# Mutating a minibinder against a PEGA domain-containing protein

The target is a PEGA domain-containing protein from Alcaligenaceae.

Target sequence: MAPQEEAPKPKPVPVLVRLDIRPWGEVWINGVARGISPPVKELRLIPGKYQVLLRNADLPPYRATLEVKPGKPAVISHAFQ

Starting binder: SYEDEQDAIRFLKQLLAAIKRGNLRRARIYYRIDRQFLEFGELSRRFRRRLERALERAEREMERMEQ

Modelled complex:
Amino acid sequence: MAPQEEAPKPKPVPVLVRLDIRPWGEVWINGVARGISPPVKELRLIPGKYQVLLRNADLPPYRATLEVKPGKPAVISHAFQ
Amino acid sequence: SYEDEQDAIRFLKQLLAAIKRGNLRRARIYYRIDRQFLEFGELSRRFRRRLERALERAEREMERMEQ
Repeated sequence: MAPQEEAPKPKPVPVLVRLDIRPWGEVWINGVARGISPPVKELRLIPGKYQVLLRNADLPPYRATLEVKPGKPAVISHAFQ
Repeated sequence: SYEDEQDAIRFLKQLLAAIKRGNLRRARIYYRIDRQFLEFGELSRRFRRRLERALERAEREMERMEQ
């Protein structure tokens, strides 16, 4: 017998976040590597605030805060140089 | 897709140029990018095989450069 009394909490629905990074960039979200764009073209993030870090070799890194809102797709866009 | 394959070719050229110049740090960056295309890119089977072979050759050259 495994009673589960607590009602499940609603789970946040991930939101699409498109990447438009030229010519390329390493993508870090809250200190976690998410790959290199391109070829990575999008992320799925639950709503919240995120620290974005984009790196391209020795060029100055790009840092920003991204707020992801429920049901509202977002874009991370950056051109190095 | 054509775009992915063209991008992968562009990075492969940069990888090979970095190897030719003896720039191992840059070579490792471009090698990693093209490995990402094998995982996330939309590539034809023929292109995938050719990219895999090119990366195998580049990896051996980079290992030689580490000596």

All structures and binding outcomes here are predicted by computation, and none is measured in an experiment.

## The face of helix 2

What do Q36A and F40D, both in the binder's helix 2, do together?

Result: Predicted binding is improved, and both mutations are carried forward. Ala36 gives up the hydrogen bond from Gln36 to the backbone of target Ile36, but still rests against target Ile36 and Pro39. Asp40 touches target Pro39 and Val40, as Phe40 did. Neither the hydrogen bond nor the ring appears essential, though the contacts do not explain the gain.

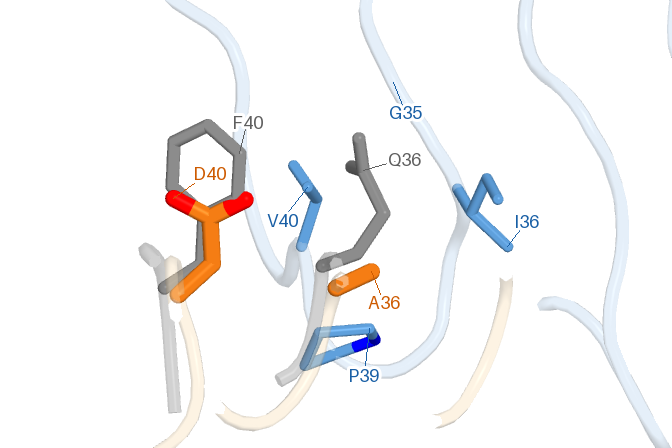
Q36A and F40D, with old side chains in gray, new ones in orange, and target Gly35, Ile36, Pro39 and Val40 in blue. The close-ups each come from a single predicted structure, whose polar contacts are dashed; the discussion ignores those that don't recur across predictions.

What happens when F37Y adds a hydroxyl to a ring in helix 2?

Result: Predicted binding is far weaker than for the best design so far. Binder Tyr37 meets target Pro38 and Pro39 just as Phe37 does. Aromatic rings pair well with prolines, and the hydroxyl may be costly to bury in such a nonpolar spot.

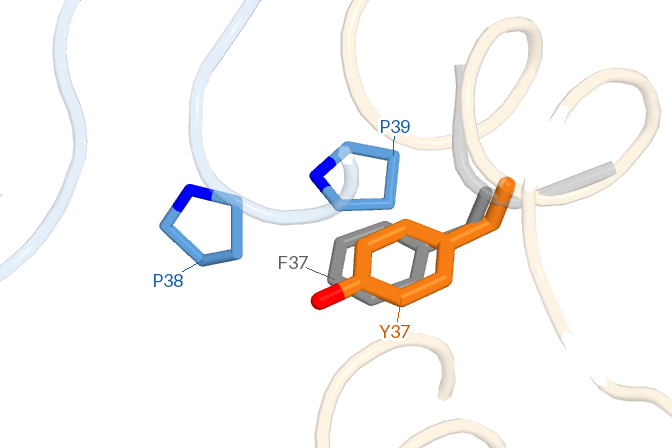
F37Y beside target Pro38 and Pro39.

How does a mutant with I29L, A36I and D40S along helix 2 fare?

Result: It underperforms greatly in silico. In the best design so far, binder Ile29 touches target Trp24, while Ala36 and Asp40 together cover target Ile36, Pro39 and Val40. The mutant cannot be placed reliably on the target. Crowding at binder position 36 is one possible cause, but the three effects cannot be separated.

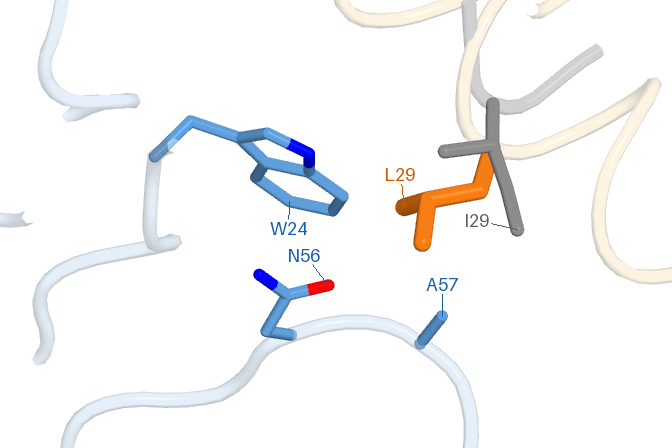
I29L with target Trp24, Asn56 and Ala57.

What follows from pairing R32M with F37L in the same helix?

Result: Predicted binding is sharply reduced, and no dependable bound arrangement emerges. Methionine cannot reproduce the salt bridge from binder Arg32 to target Glu26, and leucine lacks the flat ring that Phe37 lays against target Pro38 and Pro39. Either loss could be responsible.

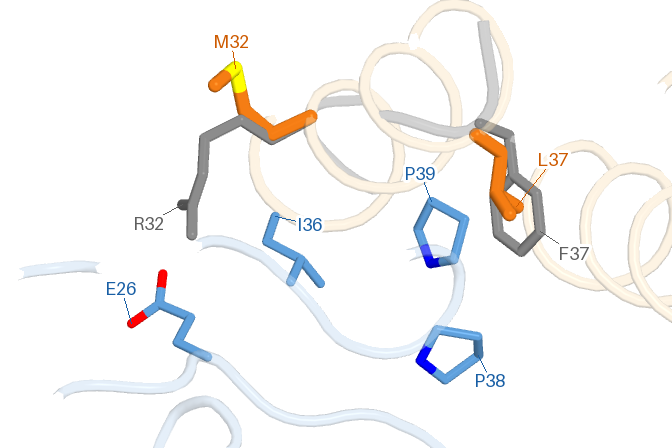
R32M and F37L laid onto the earlier design's pose, with target Glu26, Ile36, Pro38 and Pro39.

## Target Trp24 and the surrounding binder

What is the effect of I29T, which puts a smaller, more polar residue in helix 2?

Result: The mutant outperforms the best design so far in silico, and Thr29 is kept. Like isoleucine, it touches target Trp24, and binder Phe11 gains a contact with target Pro38. The smaller branched side chain may let the binder settle a little differently.

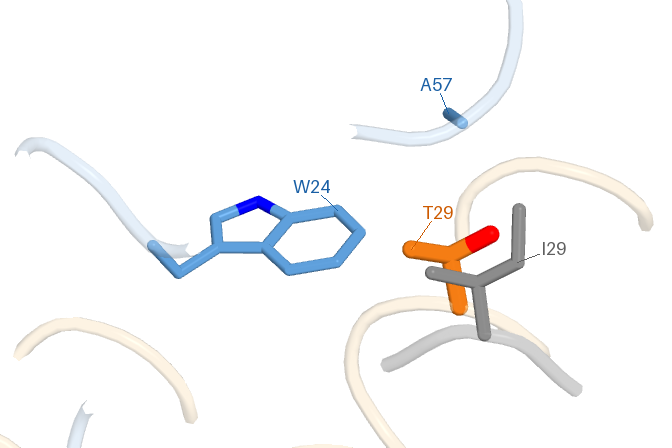
I29T next to target Trp24 and Ala57.

How does the binder respond to T29R, A36R and F37Y?

Result: The combination is predicted to be very harmful, leaving the binder's placement uncertain. Long, charged side chains replace small ones that face target Trp24, Ile36 and Pro39, and may not fit. F37Y is already damaging alone in an earlier design, however, so the arginines cannot be singled out.

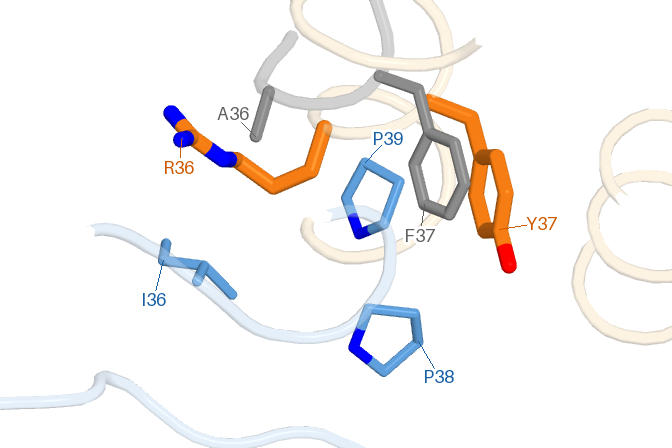
A36R and F37Y with target Ile36, Pro38 and Pro39.

What comes of I33V in helix 2 together with E56R in helix 3?

Result: Predicted binding is stronger, and both mutations are retained. Binder Val33 keeps the contact with target Trp24, while positions 33 and 32 both lose touch with target Ile36. Binder Tyr30 now leans on Trp24 and hydrogen bonds to it. The shorter valine may permit this arrangement, but E56R could also contribute, although neither residue at position 56 contacts the target consistently.

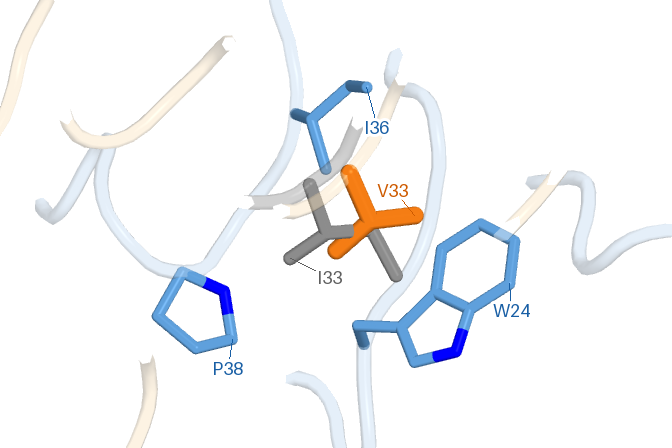
I33V among target Trp24, Ile36 and Pro38.

What do I19L in helix 1 and Y31D and E39R in helix 2 do?

Result: Predicted binding is improved, and all three join the best design so far. None of these binder positions has a lasting contact with the target before or after, so contacts offer no explanation. An effect on the binder's fold or charge distribution is possible.

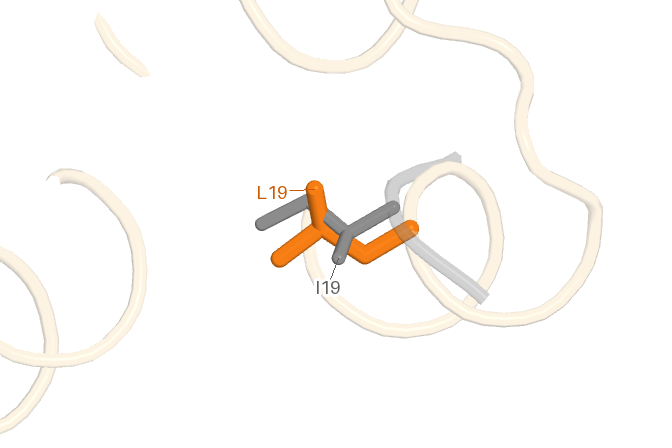
I19L, with no target residue near enough to be drawn.

## Side chains facing the target's prolines and Trp24

How do R32K, A36G and F37W in helix 2 affect the design?

Result: Predicted binding is reduced. Binder Lys32 preserves the salt bridge to target Glu26 and adds a contact with target Ile36, and Trp37 still meets target Pro38 and Pro39. Gly36, though, loses alanine's contact with target Ile36 and only grazes Pro39. That loss, glycine's tendency to loosen helices, or either other mutation could account for the decline.

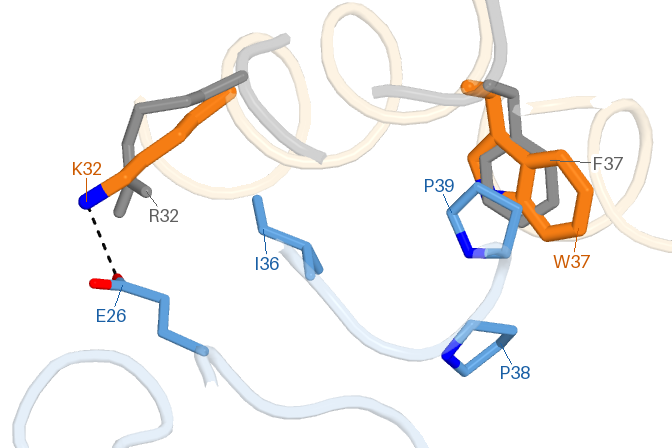
R32K and F37W with target Glu26, Ile36, Pro38 and Pro39.

What happens when F11W in helix 1 and A36F in helix 2 enlarge two side chains?

Result: The mutant underperforms by a wide margin in silico and has no trustworthy bound structure. Binder Phe11 normally sits against target Pro23 and Trp24, and Ala36 against target Ile36 and Pro39. One or both sites may lack room for the extra bulk.

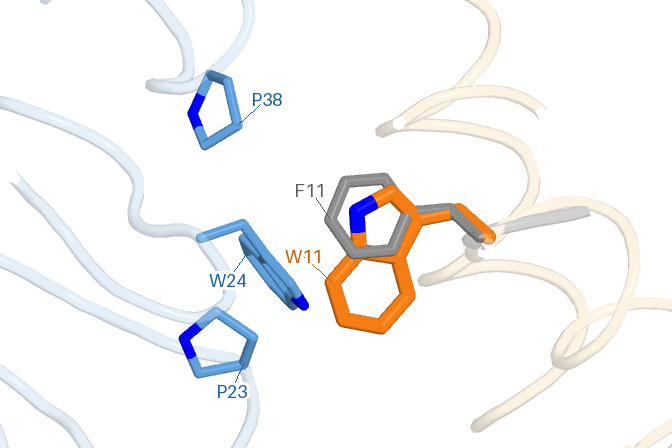
F11W superimposed on the earlier design's pose, with target Pro23, Trp24 and Pro38.

How does F11M fare in combination with F37Y?

Result: Predicted binding is weaker. Binder Met11 reaches target Trp24 but no longer Pro23, while Tyr37 stays against target Pro38 and Pro39. Binder Val33 picks up target Ile36, and Tyr30 loses both its hydrogen bond and its packing with Trp24. The fit around Trp24 seems disturbed, though either mutation may be the cause.

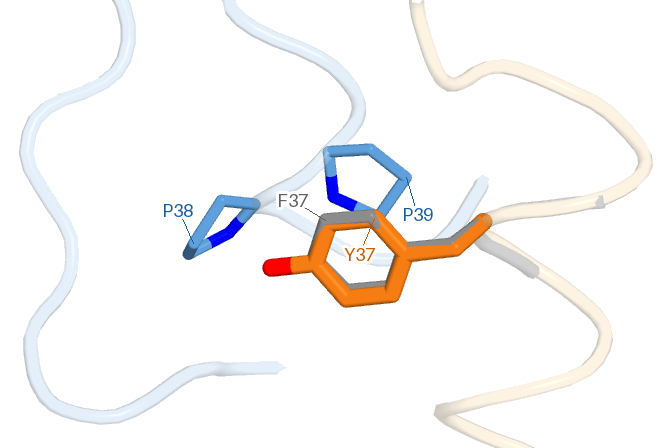
F37Y against target Pro38 and Pro39.

What does F11I do on its own?

Result: It is predicted to be harmful. Binder Ile11 loses target Pro23 and only brushes Trp24. Again, binder Tyr30 parts from Trp24 as Val33 gains target Ile36. This single mutation suggests that the Phe11 ring both covers a surface that isoleucine cannot span and helps hold Tyr30 against the target.

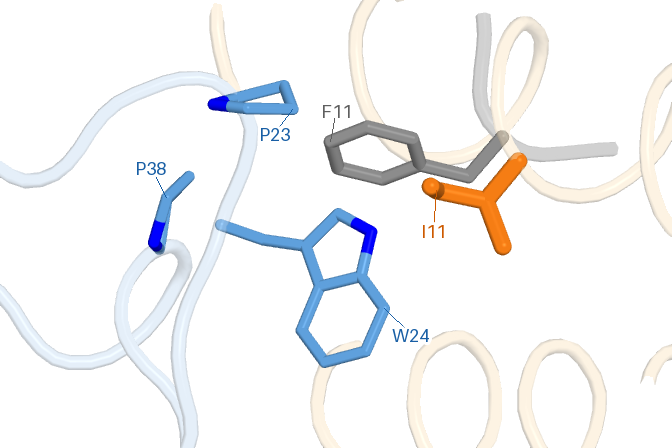
F11I with target Pro23, Trp24 and Pro38.

What is the effect of V33Q in the middle of helix 2?

Result: Predicted binding is greatly reduced. Binder Gln33 touches target Ile36 as well as Trp24, but binder Phe11 loses target Pro23 and Tyr30 loses its hold on Trp24. A longer, polar side chain probably suits this hydrophobic patch poorly and unsettles its neighbors.

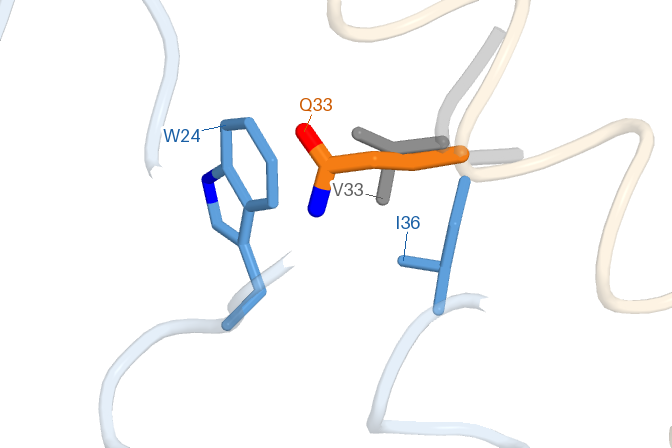
V33Q beside target Trp24 and Ile36.

## Charged positions in and around the interface

What follows from D4E and D7E in helix 1 and R32K in helix 2, which all preserve charge?

Result: The mutant underperforms the best design so far in silico. Binder Glu4 and Lys32 maintain the salt bridges to target Lys41 and Glu26, respectively. Lys32 also reaches target Ile36, and Glu7 presses on target Pro38, which Asp7 only skims. However, binder Phe11 loses target Pro23 and Tyr30 disengages from target Trp24, losses that may outweigh the added contacts.

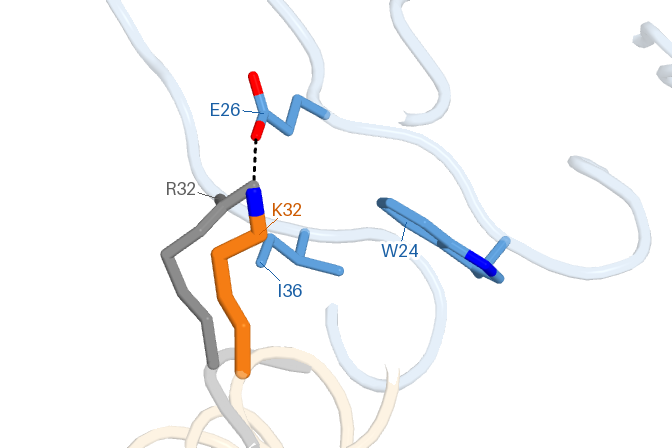
R32K with target Trp24, Glu26 and Ile36.

What do D4P and R32G do at two of those positions?

Result: Predicted binding is far weaker, and the binder shifts on the target. The salt bridges to target Lys41 and Glu26 disappear, and neither new residue keeps a contact. Those bridges may help orient the binder, although proline and glycine can also destabilize its helices.

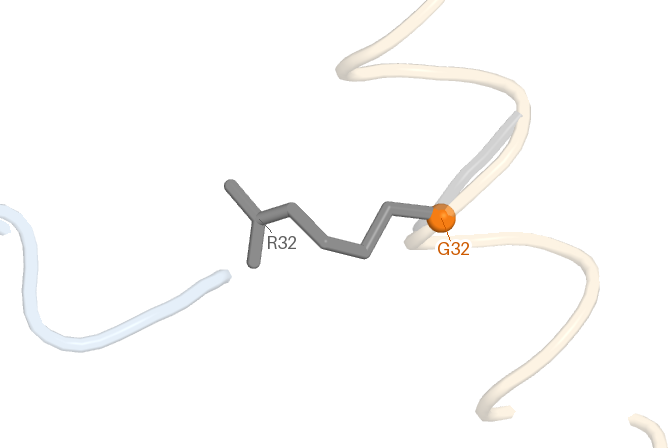
R32G with the old binder laid onto the new pose and no target residue close enough to be drawn.

How does a mutant with R25L and T29L in helix 2 compare?

Result: It underperforms severely in silico, with no clear docking position. Leucine cannot replace the salt bridge from binder Arg25 to target Asp58, and Leu29 adds bulk where threonine meets target Trp24. Both mutants containing Leu29 fare badly, but neither isolates it.

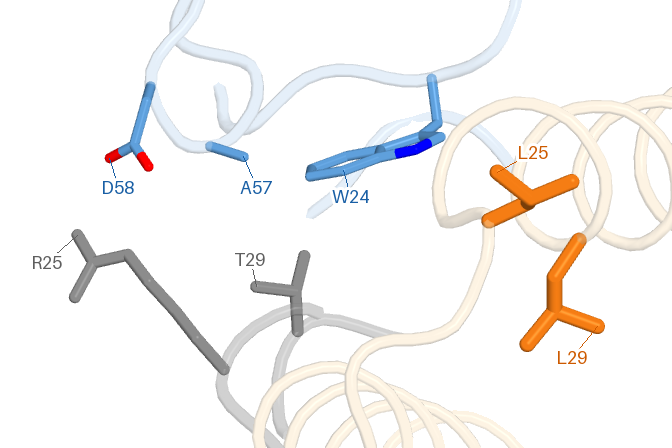
R25L and T29L laid onto the earlier design's pose, with target Trp24, Ala57 and Asp58.

What comes of E3Y in helix 1, D40R in helix 2 and G41P in the following loop?

Result: The set is predicted to be highly harmful, and the complex cannot be modelled with confidence. Beforehand, binder Glu3 has no stable target contact, Asp40 lies against target Pro39 and Val40, and Gly41 just reaches Pro39. Arg40 might be repelled by nearby target Lys41, or proline might distort the end of the helix.

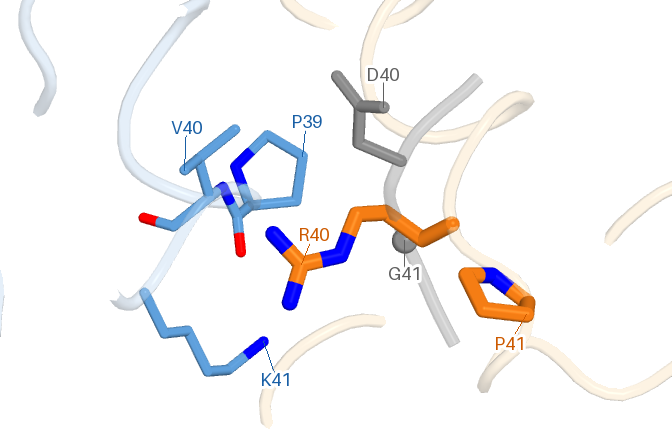
D40R and G41P superimposed on the earlier design's pose, with target Pro39, Val40 and Lys41.

What happens when R10I removes a positive charge from helix 1?

Result: Predicted binding is essentially unchanged, and the mutation is not adopted. Neither arginine nor isoleucine at this binder position contacts the target consistently.

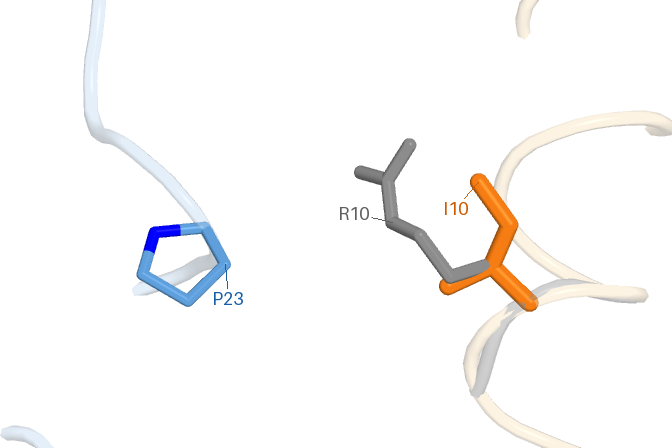
R10I with target Pro23.

What happens when R10D reverses that charge?

Result: The mutation is predicted to be harmless but of no clear benefit, so Arg10 stays. Binder Asp10 also forms no lasting target contact. Tolerance of positive, negative and hydrophobic side chains suggests that this position contributes little to recognition.

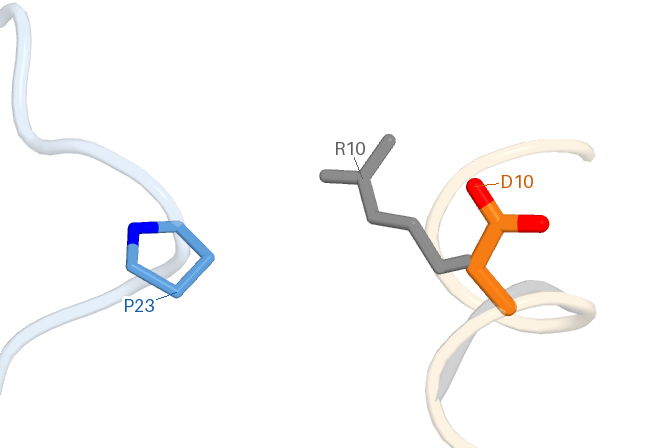
R10D with target Pro23.

## The whole interface

The best design overall carries I19L, I29T, Y31D, I33V, Q36A, E39R, F40D and E56R. Its predicted binding is far stronger than that of the starting binder, and its interface is modelled with confidence.

Final binder: SYEDEQDAIRFLKQLLAALKRGNLRRARTYDRVDRAFLRDGELSRRFRRRLERALRRAEREMERMEQ

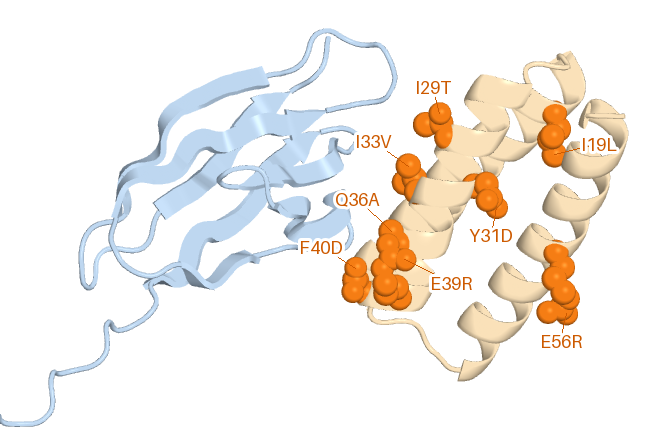
The final complex, with the target in pale blue, the binder in pale orange, and side chains that differ from the start as orange spheres.

The predictions favor a binder that fits closely around target Trp24. Phenylalanine at binder position 11 spans target Pro23 and Trp24, tyrosine at 30 supplies a ring and a hydrogen bond, and compact branched residues, threonine at 29 and valine at 33, complete the patch. Along target Ile36 to Val40, they favor phenylalanine at binder position 37 against the prolines, with alanine at 36 and aspartate at 40, a pair whose benefit is seen only jointly.

Around this core, the favored design matches the target's charges, pairing binder Asp4, Arg25 and Arg32 with target Lys41, Asp58 and Glu26, respectively. Every mutant that removes one of these charges has much weaker predicted binding, though each carries more than one mutation.

The clearest things to avoid, each predicted to be harmful alone, are tyrosine at binder position 37, glutamine at 33 and, less severely, isoleucine at 11. Combined mutants argue more tentatively against bulky residues at 29 and 36, and against introducing glycine or proline at contact positions. Extra contact with target Ile36 is not favored when it comes with a looser fit around Trp24.